The target is a bacterial Fido domain-containing protein.

Target sequence: MNWITIEELILIHEWVIKETGGVHGITNPGGLESALTRPFTTFKGQGLFPDLWSKVAALIHSLVSFHPFADGNKRTALVAADVWSVAFLQGQKGACPL

Starting antibody Fv, numbered sequentially along each chain: VH: QVQLVQSGAEVKKPGSSVKVSCKASGYTFSFYHTHWVRQAPGQGLEWIGYIDPYNGYTEYNQNFKDKATITADESTNTAYMELSSLRSEDTAFYFCARLRGMSAYWGQGTTVTVSS VL: DIQLTQSPSSLSASVGDRVTMSCKSSQSVYHSNLRIDLLAWYQQKPGKAPKLLIYWASDLQSGVPSRFSGSGSGTDFTLTISSLQPEDIATYYCHQSYRGYTFGGGTKLEIK

The two are predicted to dock like this:
Amino acid sequence: MNWITIEELILIHEWVIKETGGVHGITNPGGLESALTRPFTTFKGQGLFPDLWSKVAALIHSLVSFHPFADGNKRTALVAADVWSVAFLQGQKGACPL
Amino acid sequence: QVQLVQSGAEVKKPGSSVKVSCKASGYTFSFYHTHWVRQAPGQGLEWIGYIDPYNGYTEYNQNFKDKATITADESTNTAYMELSSLRSEDTAFYFCARLRGMSAYWGQGTTVTVSS
Amino acid sequence: DIQLTQSPSSLSASVGDRVTMSCKSSQSVYHSNLRIDLLAWYQQKPGKAPKLLIYWASDLQSGVPSRFSGSGSGTDFTLTISSLQPEDIATYYCHQSYRGYTFGGGTKLEIK
């Protein structure tokens, strides 16, 4: 799998709070799980977010909307999108240790 | 409070297998990789592999690909490591652990002794 | 695979001494987007599980005495104990989580 995992997203959130302040913690675990799975949602056998950038946009929107963390949801979404996009553009499946 | 509690010591004969368990509590088990680490007597720490309990994905140190099989049961918050075709050099402490980020948590360790 | 080489393999010092030990990585463990080195230091006492001291090369874990510090970046890292205490007898391991999850060979610290 070459998509961001829940653990990688939690690591990014830890970093965001450490660097920019706010409260650590996951306040909506179901929302966190949903944010990572939503980009791969299908309808009638077809992906609702068929390309890379629509998947990234769905992830960002879900993290902001579902508010899975206590603080820093938008900052975490932007950093996660950046980390994942760099890994994909460089062709580095599983190369990002996050 | 995060805890990883491992199954008890095992004494096994060469050629057999052993399955060590690691029960997690105090956190959402499926959100974190569970790692296994070996330490032979008087030796250093050696990473074996991990499982992502959410989707069952595993990754192994190349040296353990034919030795270890890591599994997880989300319903019991338990990870397992099975060692096959045991040899005397598999005698070691085996730890489960949560290793990435600002925090680390280790099980208490399980001694596996392989002797005739 | 990223190899971590620790030196010295063993070290003997007196209470109160400043102690340093080295960890060198065969490849950079620096994550450019996050601007952190994915390198940690663990302390292990006989018969016990390892204890995290330092994460991201230089950040001190909660509850760890301030005499411990980590420094370095990229491939060269140092753990320092500013004033050695008797309870610091242990083996110290570096660990990288950048690509794979490699441990160094350890530095065994003894008190004279």
């Amino acid at each position: 799998m070459n998509w961001i995992t829940i653990e990688e997203l939690i690591l990014i959130h830890e970093w965001v709070i450490k660097e920019t302040g706010g409260v650590h913690g996951i306040t909506n675990p179901g929302g966190l799980e949903s944010a990572l799975t939503r980009p791969f949602t299908t309808f009638k056998g077809q992906g609702l977010f068929p390309d890379l950038w629509s998947k990234v946009a769905a992830l960002i929107h879900s993290l902001v909307s579902f508010h899975p963390f206590a603080d820093g949801n938008k900052r975490t979404a932007l950093v996660a999108a950046d980390v994942w996009s760099v890994a994909f553009l460089q062709g580095q499946k599983g190369a990002c240790p996050l | 409070q995060v805890q990883l509690v491992q199954s008890g010591a095992e004494v096994k004969k060469p050629g057999s297998s052993v399955k060590v368990s690691c029960k997690a509590s105090g956190y959402t088990f499926s959100f974190y990789h569970t790692h296994w680490v070996r330490q032979a007597p008087g030796q250093g720490l050696e990473w074996i592999g991990y499982i992502d309990p959410y989707n069952g994905y595993t990754e192994y140190n190349q040296n353990f690909k034919d030795k270890a099989t890591i599994t997880a049961d989300e319903s019991t918050n338990t990870a397992y490591m099975e060692l096959s075709s045991l040899r005397s050099e598999d005698t070691a402490f085996y730890f489960c652990a949560r290793l990435r980020g600002m925090s680390a948590y280790w099980g208490q360790g399980t001694t596996v002794t392989v002797s005739s | 695979d990223i190899q971590l080489t620790q030196s010295p393999s063993s070290l003997s010092a007196s209470v109160g001494d400043r102690v340093t030990m080295s960890c060198k990585s065969s490849q950079s463990v620096y994550h450019s987007n996050l601007r952190i080195d994915l390198l940690a230091w663990y302390q292990q006492k006989p018969g016990k599980a390892p204890k995290l001291l330092i994460y991201w090369a230089s950040d001190l874990q909660s509850g760890v005495p301030s005499r411990f510090s980590g420094s370095g970046s990229g491939t060269d890292f140092t753990l320092t104990i500013s004033s050695l205490q008797p309870e610091d007898i242990a083996t110290y391991y570096c660990h990288q989580s950048y690509r794979g999850y490699t441990f160094g060979g350890g530095t065994k610290l003894e008190i004279k």

All structures and binding effects described here are predicted rather than measured.

## Mutant 1

Problem: VH Y32 rests on target I10, VH Y57 has no stable contact, and VL Y101 grazes target E7. What do VH Y32D, VH Y57D and VL Y101L do?

Solution: The mutant greatly underperforms the starting template in silico, with no reliable pose. Placing a charge beside hydrophobic target I10 may contribute.

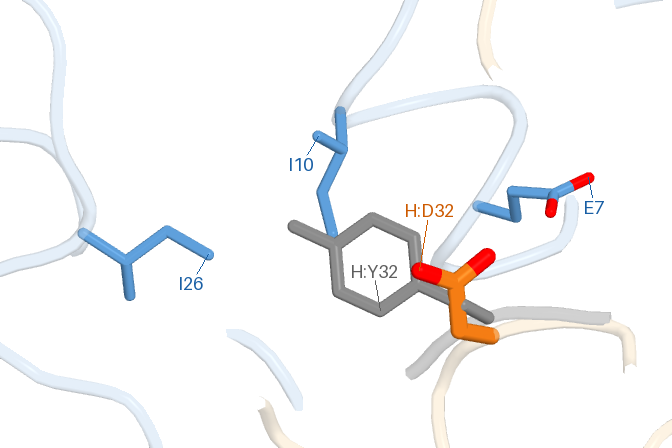
VH Y32D overlaid on the template pose near target E7, I10 and I26 (old side chain gray, new orange, target blue). In every panel, a dashed line is a polar contact in that particular model; some don't hold up in repeat predictions, and the text doesn't count them.

## Mutant 2

Problem: VH R100 contacts target L11 and L98, hydrogen-bonding to the latter's backbone. VH D52 grazes target T5, and VH G101 target L11 and E14. How do VH D52E, R100L and G101V fare with VL L38F?

Solution: They are predicted to be very damaging, leaving placement uncertain. Leucine cannot supply arginine's side-chain hydrogen bonds, and valine may crowd the loop.

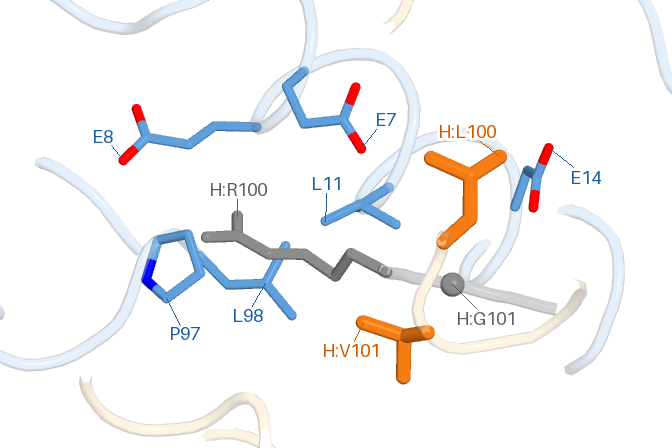
VH R100L and G101V near target L11, E14 and L98.

## Mutant 3

Problem: VL D59 forms a salt bridge with target K18, while VL S32 and L38 lack stable contacts. What follows from VL S32Y, L38I and D59E?

Solution: This mutant is expected to be a stronger binder and becomes the template. VL E59 keeps the bridge, VL I38 meets target L98, and VH F31 gains target E33, while VL Y32 finds no steady partner. The added packing may explain the gain.

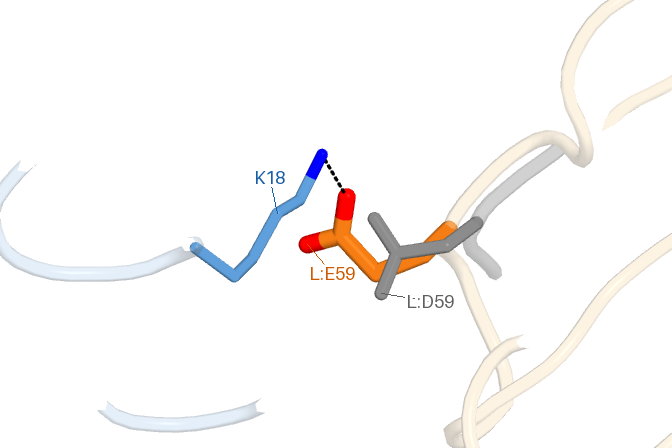
VL D59E beside target K18.

## Mutant 4

Problem: VH F31 nestles among target I6, I10, I26, P29, L32 and E33, and VL Y98 brushes target A95 and L98. What happens with VH F31N, VH Y57M and VL Y98F?

Solution: Binding is far less likely, by the model, and no dependable pose emerges. Small, polar asparagine probably suits this largely hydrophobic patch poorly.

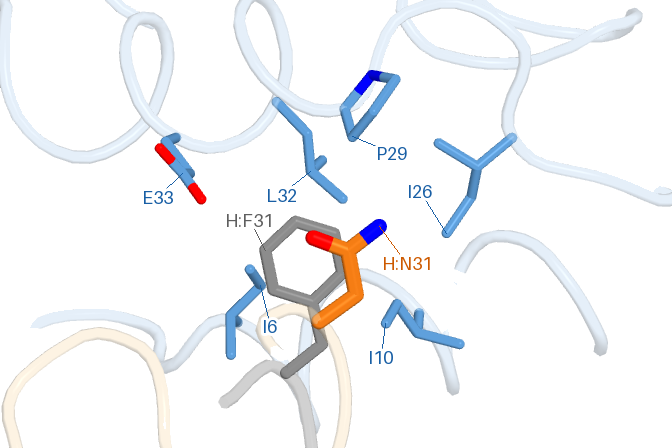
VH F31N among target I6, I10, I26 and L32.

## Mutant 5

Problem: In this template, VH R100 forms salt bridges with target E7 and E8, and VL S97 skims target L98. How do VH R100Y and VL S97W perform?

Solution: The pair underperforms severely in silico and cannot be placed confidently. Lost charge pairing, crowding by tryptophan, or both could be responsible.

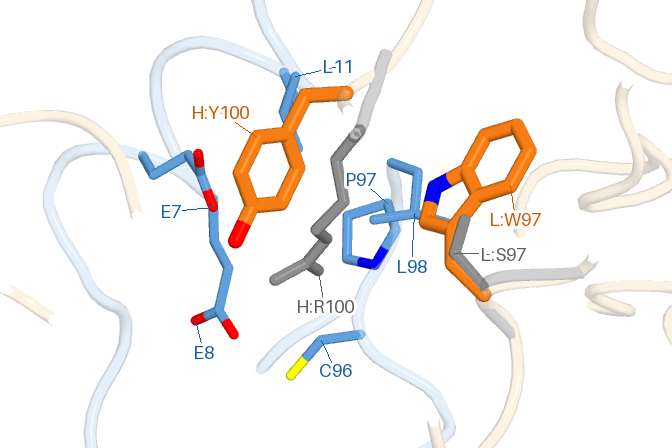
VH R100Y and VL S97W overlaid on the template pose near target E7, E8 and L98.

## Mutant 6

Problem: VH Y54 lies against target I6 and E33, and VL N33 hydrogen-bonds to target D82 and touches target V83. What does VH Y54F do alongside VL N33R, L39I and Y98F?

Solution: The set is predicted to be advantageous and becomes the template. VH F54 adds target T37, and VL R33 forms a salt bridge with target D82. Either could help, whereas VL F98 only grazes target C96 and VL I39 has no stable contact.

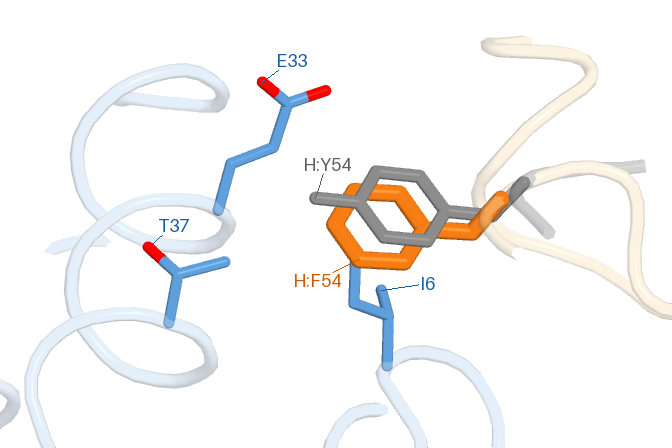
VH Y54F beside target I6, E33 and T37.

## Mutant 7

Problem: VH Y32 touches target I10, VH R100 pairs with target E7 and E8, VL Y32 now meets target V86, and VL R99 brushes target Q92. What about VH Y32W and R100V with VL Y32F and R99N?

Solution: A much weaker binder is expected, with no trustworthy pose. Valine's inability to pair with the glutamates is one plausible cause.

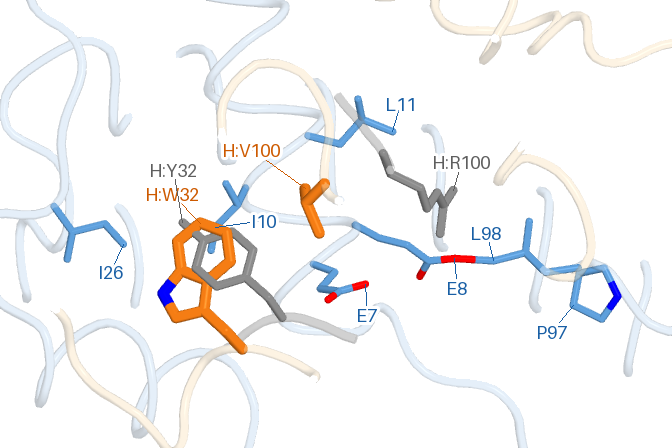
VH R100V and Y32W near target E7, E8, I10 and L11.

## Mutant 8

Problem: VH F31 and F54 share target I6, while VH G101 and M102 border target E14. What results from VH F31A, F54L, G101V and M102L?

Solution: The mutant underperforms in silico, and its pose shifts. VH A31 keeps only target I26 and P29, VH L54 keeps only target E33, and VH L102 lacks the backbone hydrogen bond to target E14. Smaller side chains at VH 31 and 54 probably anchor the loops less well.

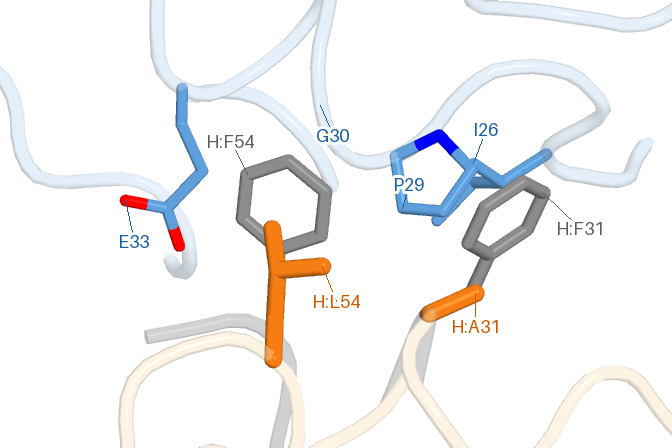
VH F31A and F54L near target I26, P29 and E33, with the template overlaid on the new pose.

## Mutant 9

Problem: VH Y32 leans on target I10, and VL F98 skims target C96. How do VH Y32I, VH Y57F and VL F98Y fare?

Solution: They are predicted to be highly damaging. VH I32 hardly reaches target I10, VH F31 loses that residue and its backbone bond to target E7, and VH R100 leaves target L11. The ring at VH 32 may help position its neighbors.

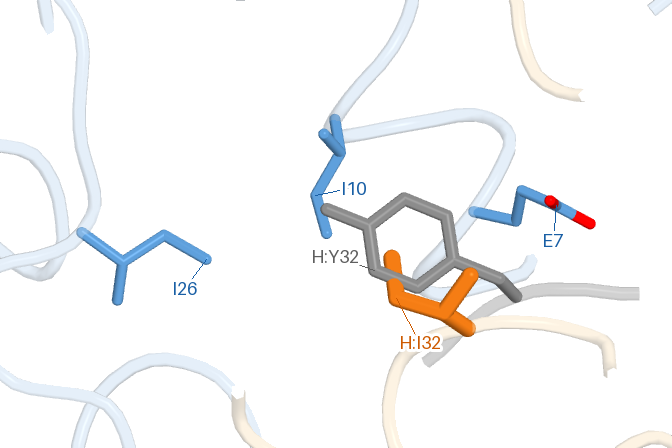
VH Y32I near target E7, I10 and I26.

## Mutant 10

Problem: With VH Y32 on target I10 and VL I38 on target L98, what do VH Y32F, VH Y57W and VL I38T change?

Solution: They are predicted to be tolerated, without clear gain, so the template stays. VH F32 retains target I10, suggesting that the hydroxyl is dispensable. VL T38 touches target P97 and L98, while VL I36 loses target W15.

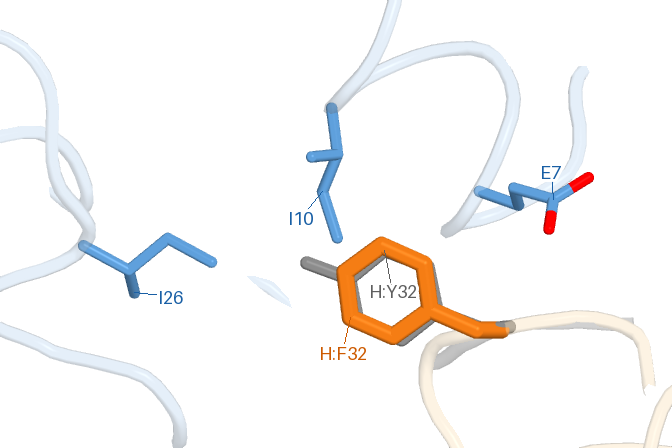
VH Y32F near target E7, I10 and I26.

## Mutant 11

Problem: VH F31 covers the target's hydrophobic patch, VH R100 bridges to target E7 and E8, and VL W56 lies against target W15 and K18. What follows from VH F31H, VH R100L and VL W56N?

Solution: By the model, this mutant is much less likely to bind, and its pose is unresolved. Hydrophobic packing and charge pairing probably both suffer, but their shares cannot be separated.

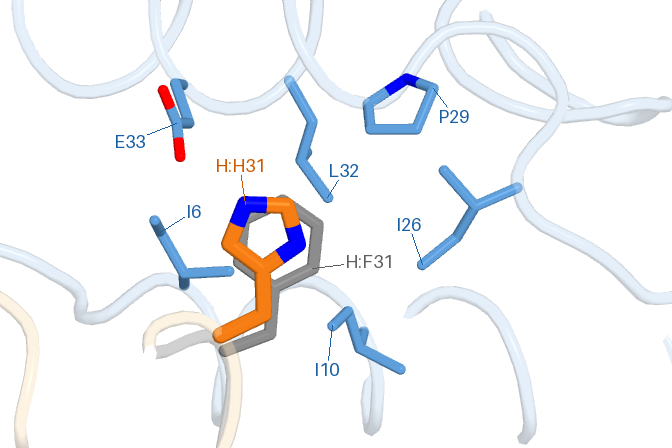
VH F31H overlaid on the template pose near target I6, I10, I26 and L32.

## Mutant 12

Problem: VL H31 contacts target V83, VH Y32 contacts target I10, and VH G101 skirts target L11, E14 and L98. How do VH Y32H, E59W and G101V perform with VL H31Y?

Solution: They underperform heavily in silico, yielding no reliable pose. Histidine may be too polar for target I10, or the larger side chains may crowd the interface.

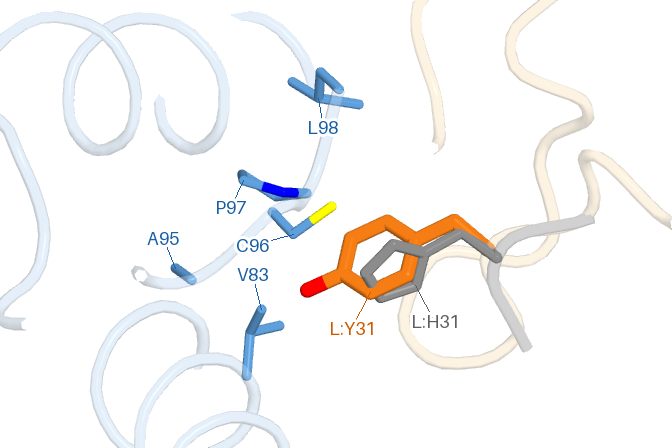
VL H31Y overlaid on the template pose near target V83, P97 and L98.

## Mutant 13

Problem: VH T28 has no stable contact, and VH D52 grazes target T5. What do VH T28I and D52N do?

Solution: The mutant outperforms the template in silico and replaces it. VH I28 now rests on target P29, while VH N52 still only grazes target T5. Wider hydrophobic coverage may help, as may removing a negative charge near an acidic surface.

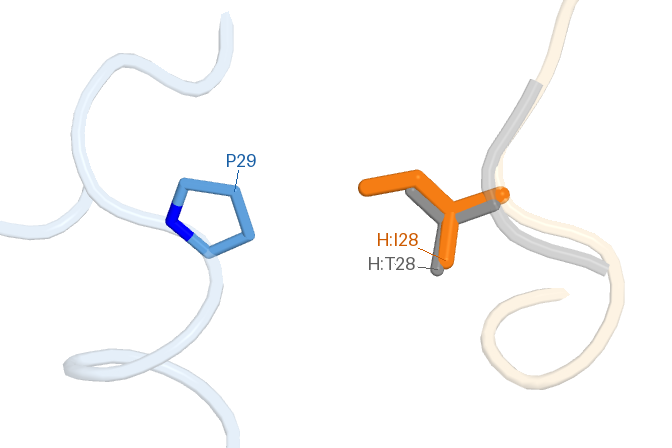
VH T28I beside target P29.

## Mutant 14

Problem: VL Y32 contacts target V86, VL I38 contacts target L98, and VL F98 brushes target P97 and L98. What happens with the reversions VL Y32S, I38L and F98Y?

Solution: A comparable binder is expected, and the template stays. VL S32 loses target V86, VL L38 keeps target L98, and VL Y98 settles against target P97. These changes may offset each other or simply matter little.

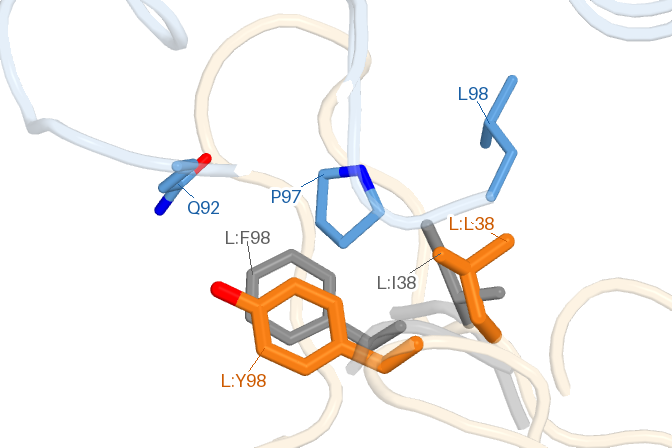
VL F98Y and I38L near target Q92, P97 and L98.

## Mutant 15

Problem: VH F31 occupies the target's hydrophobic patch, VH R100 engages target E7 and L11, and VL I38 meets target L98. How do VH F31L and R100Y fare with VL I38L and R99S?

Solution: The combination is predicted to be severely damaging, with no credible pose. VL I38L appeared in a tolerated mutant, so losing the VH F31 ring or the VH R100 charge is a likelier cause.

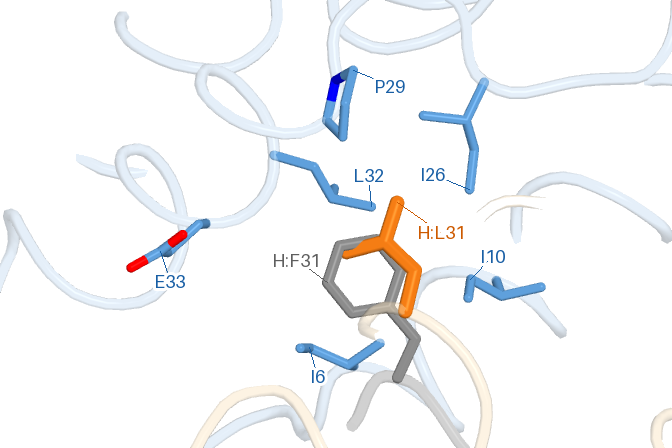
VH F31L among target I6, I10, I26 and L32.

## What the predictions favor

Mutant 13 is the best design and far outperforms the start in silico. It carries VH T28I, D52N and Y54F, with VL S32Y, N33R, L38I, L39I, D59E and Y98F.

Final sequence: VH: QVQLVQSGAEVKKPGSSVKVSCKASGYIFSFYHTHWVRQAPGQGLEWIGYINPFNGYTEYNQNFKDKATITADESTNTAYMELSSLRSEDTAFYFCARLRGMSAYWGQGTTVTVSS VL: DIQLTQSPSSLSASVGDRVTMSCKSSQSVYHYRLRIDIIAWYQQKPGKAPKLLIYWASELQSGVPSRFSGSGSGTDFTLTISSLQPEDIATYYCHQSFRGYTFGGGTKLEIK

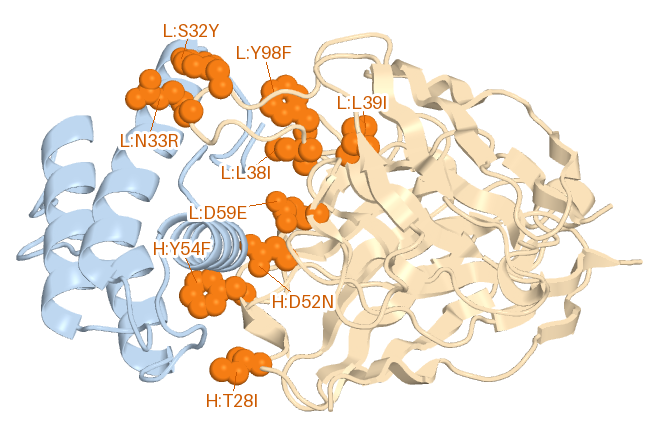
The final complex, with the target pale blue, the binder pale orange and side chains that differ from the start as orange spheres.

The predictions favor phenylalanine at VH 31 on the hydrophobic patch around target I6, I10 and I26, flanked by isoleucine at VH 28, tyrosine or phenylalanine at VH 32, and phenylalanine at VH 54. VH H33 and R100 provide hydrogen bonding and positive charge for target E7, and the VH M102 backbone bonds to target E14. Hydrophobic VL L34, I36 and W56 surround target W15, while VL R33 and E59 complement the charges of target D82 and K18.

The model disfavors every mutant that replaces VH F31 or R100, puts valine at VH 101, or takes VH 32 beyond tyrosine or phenylalanine. Because mutations always come in groups, these single-position preferences remain inferences.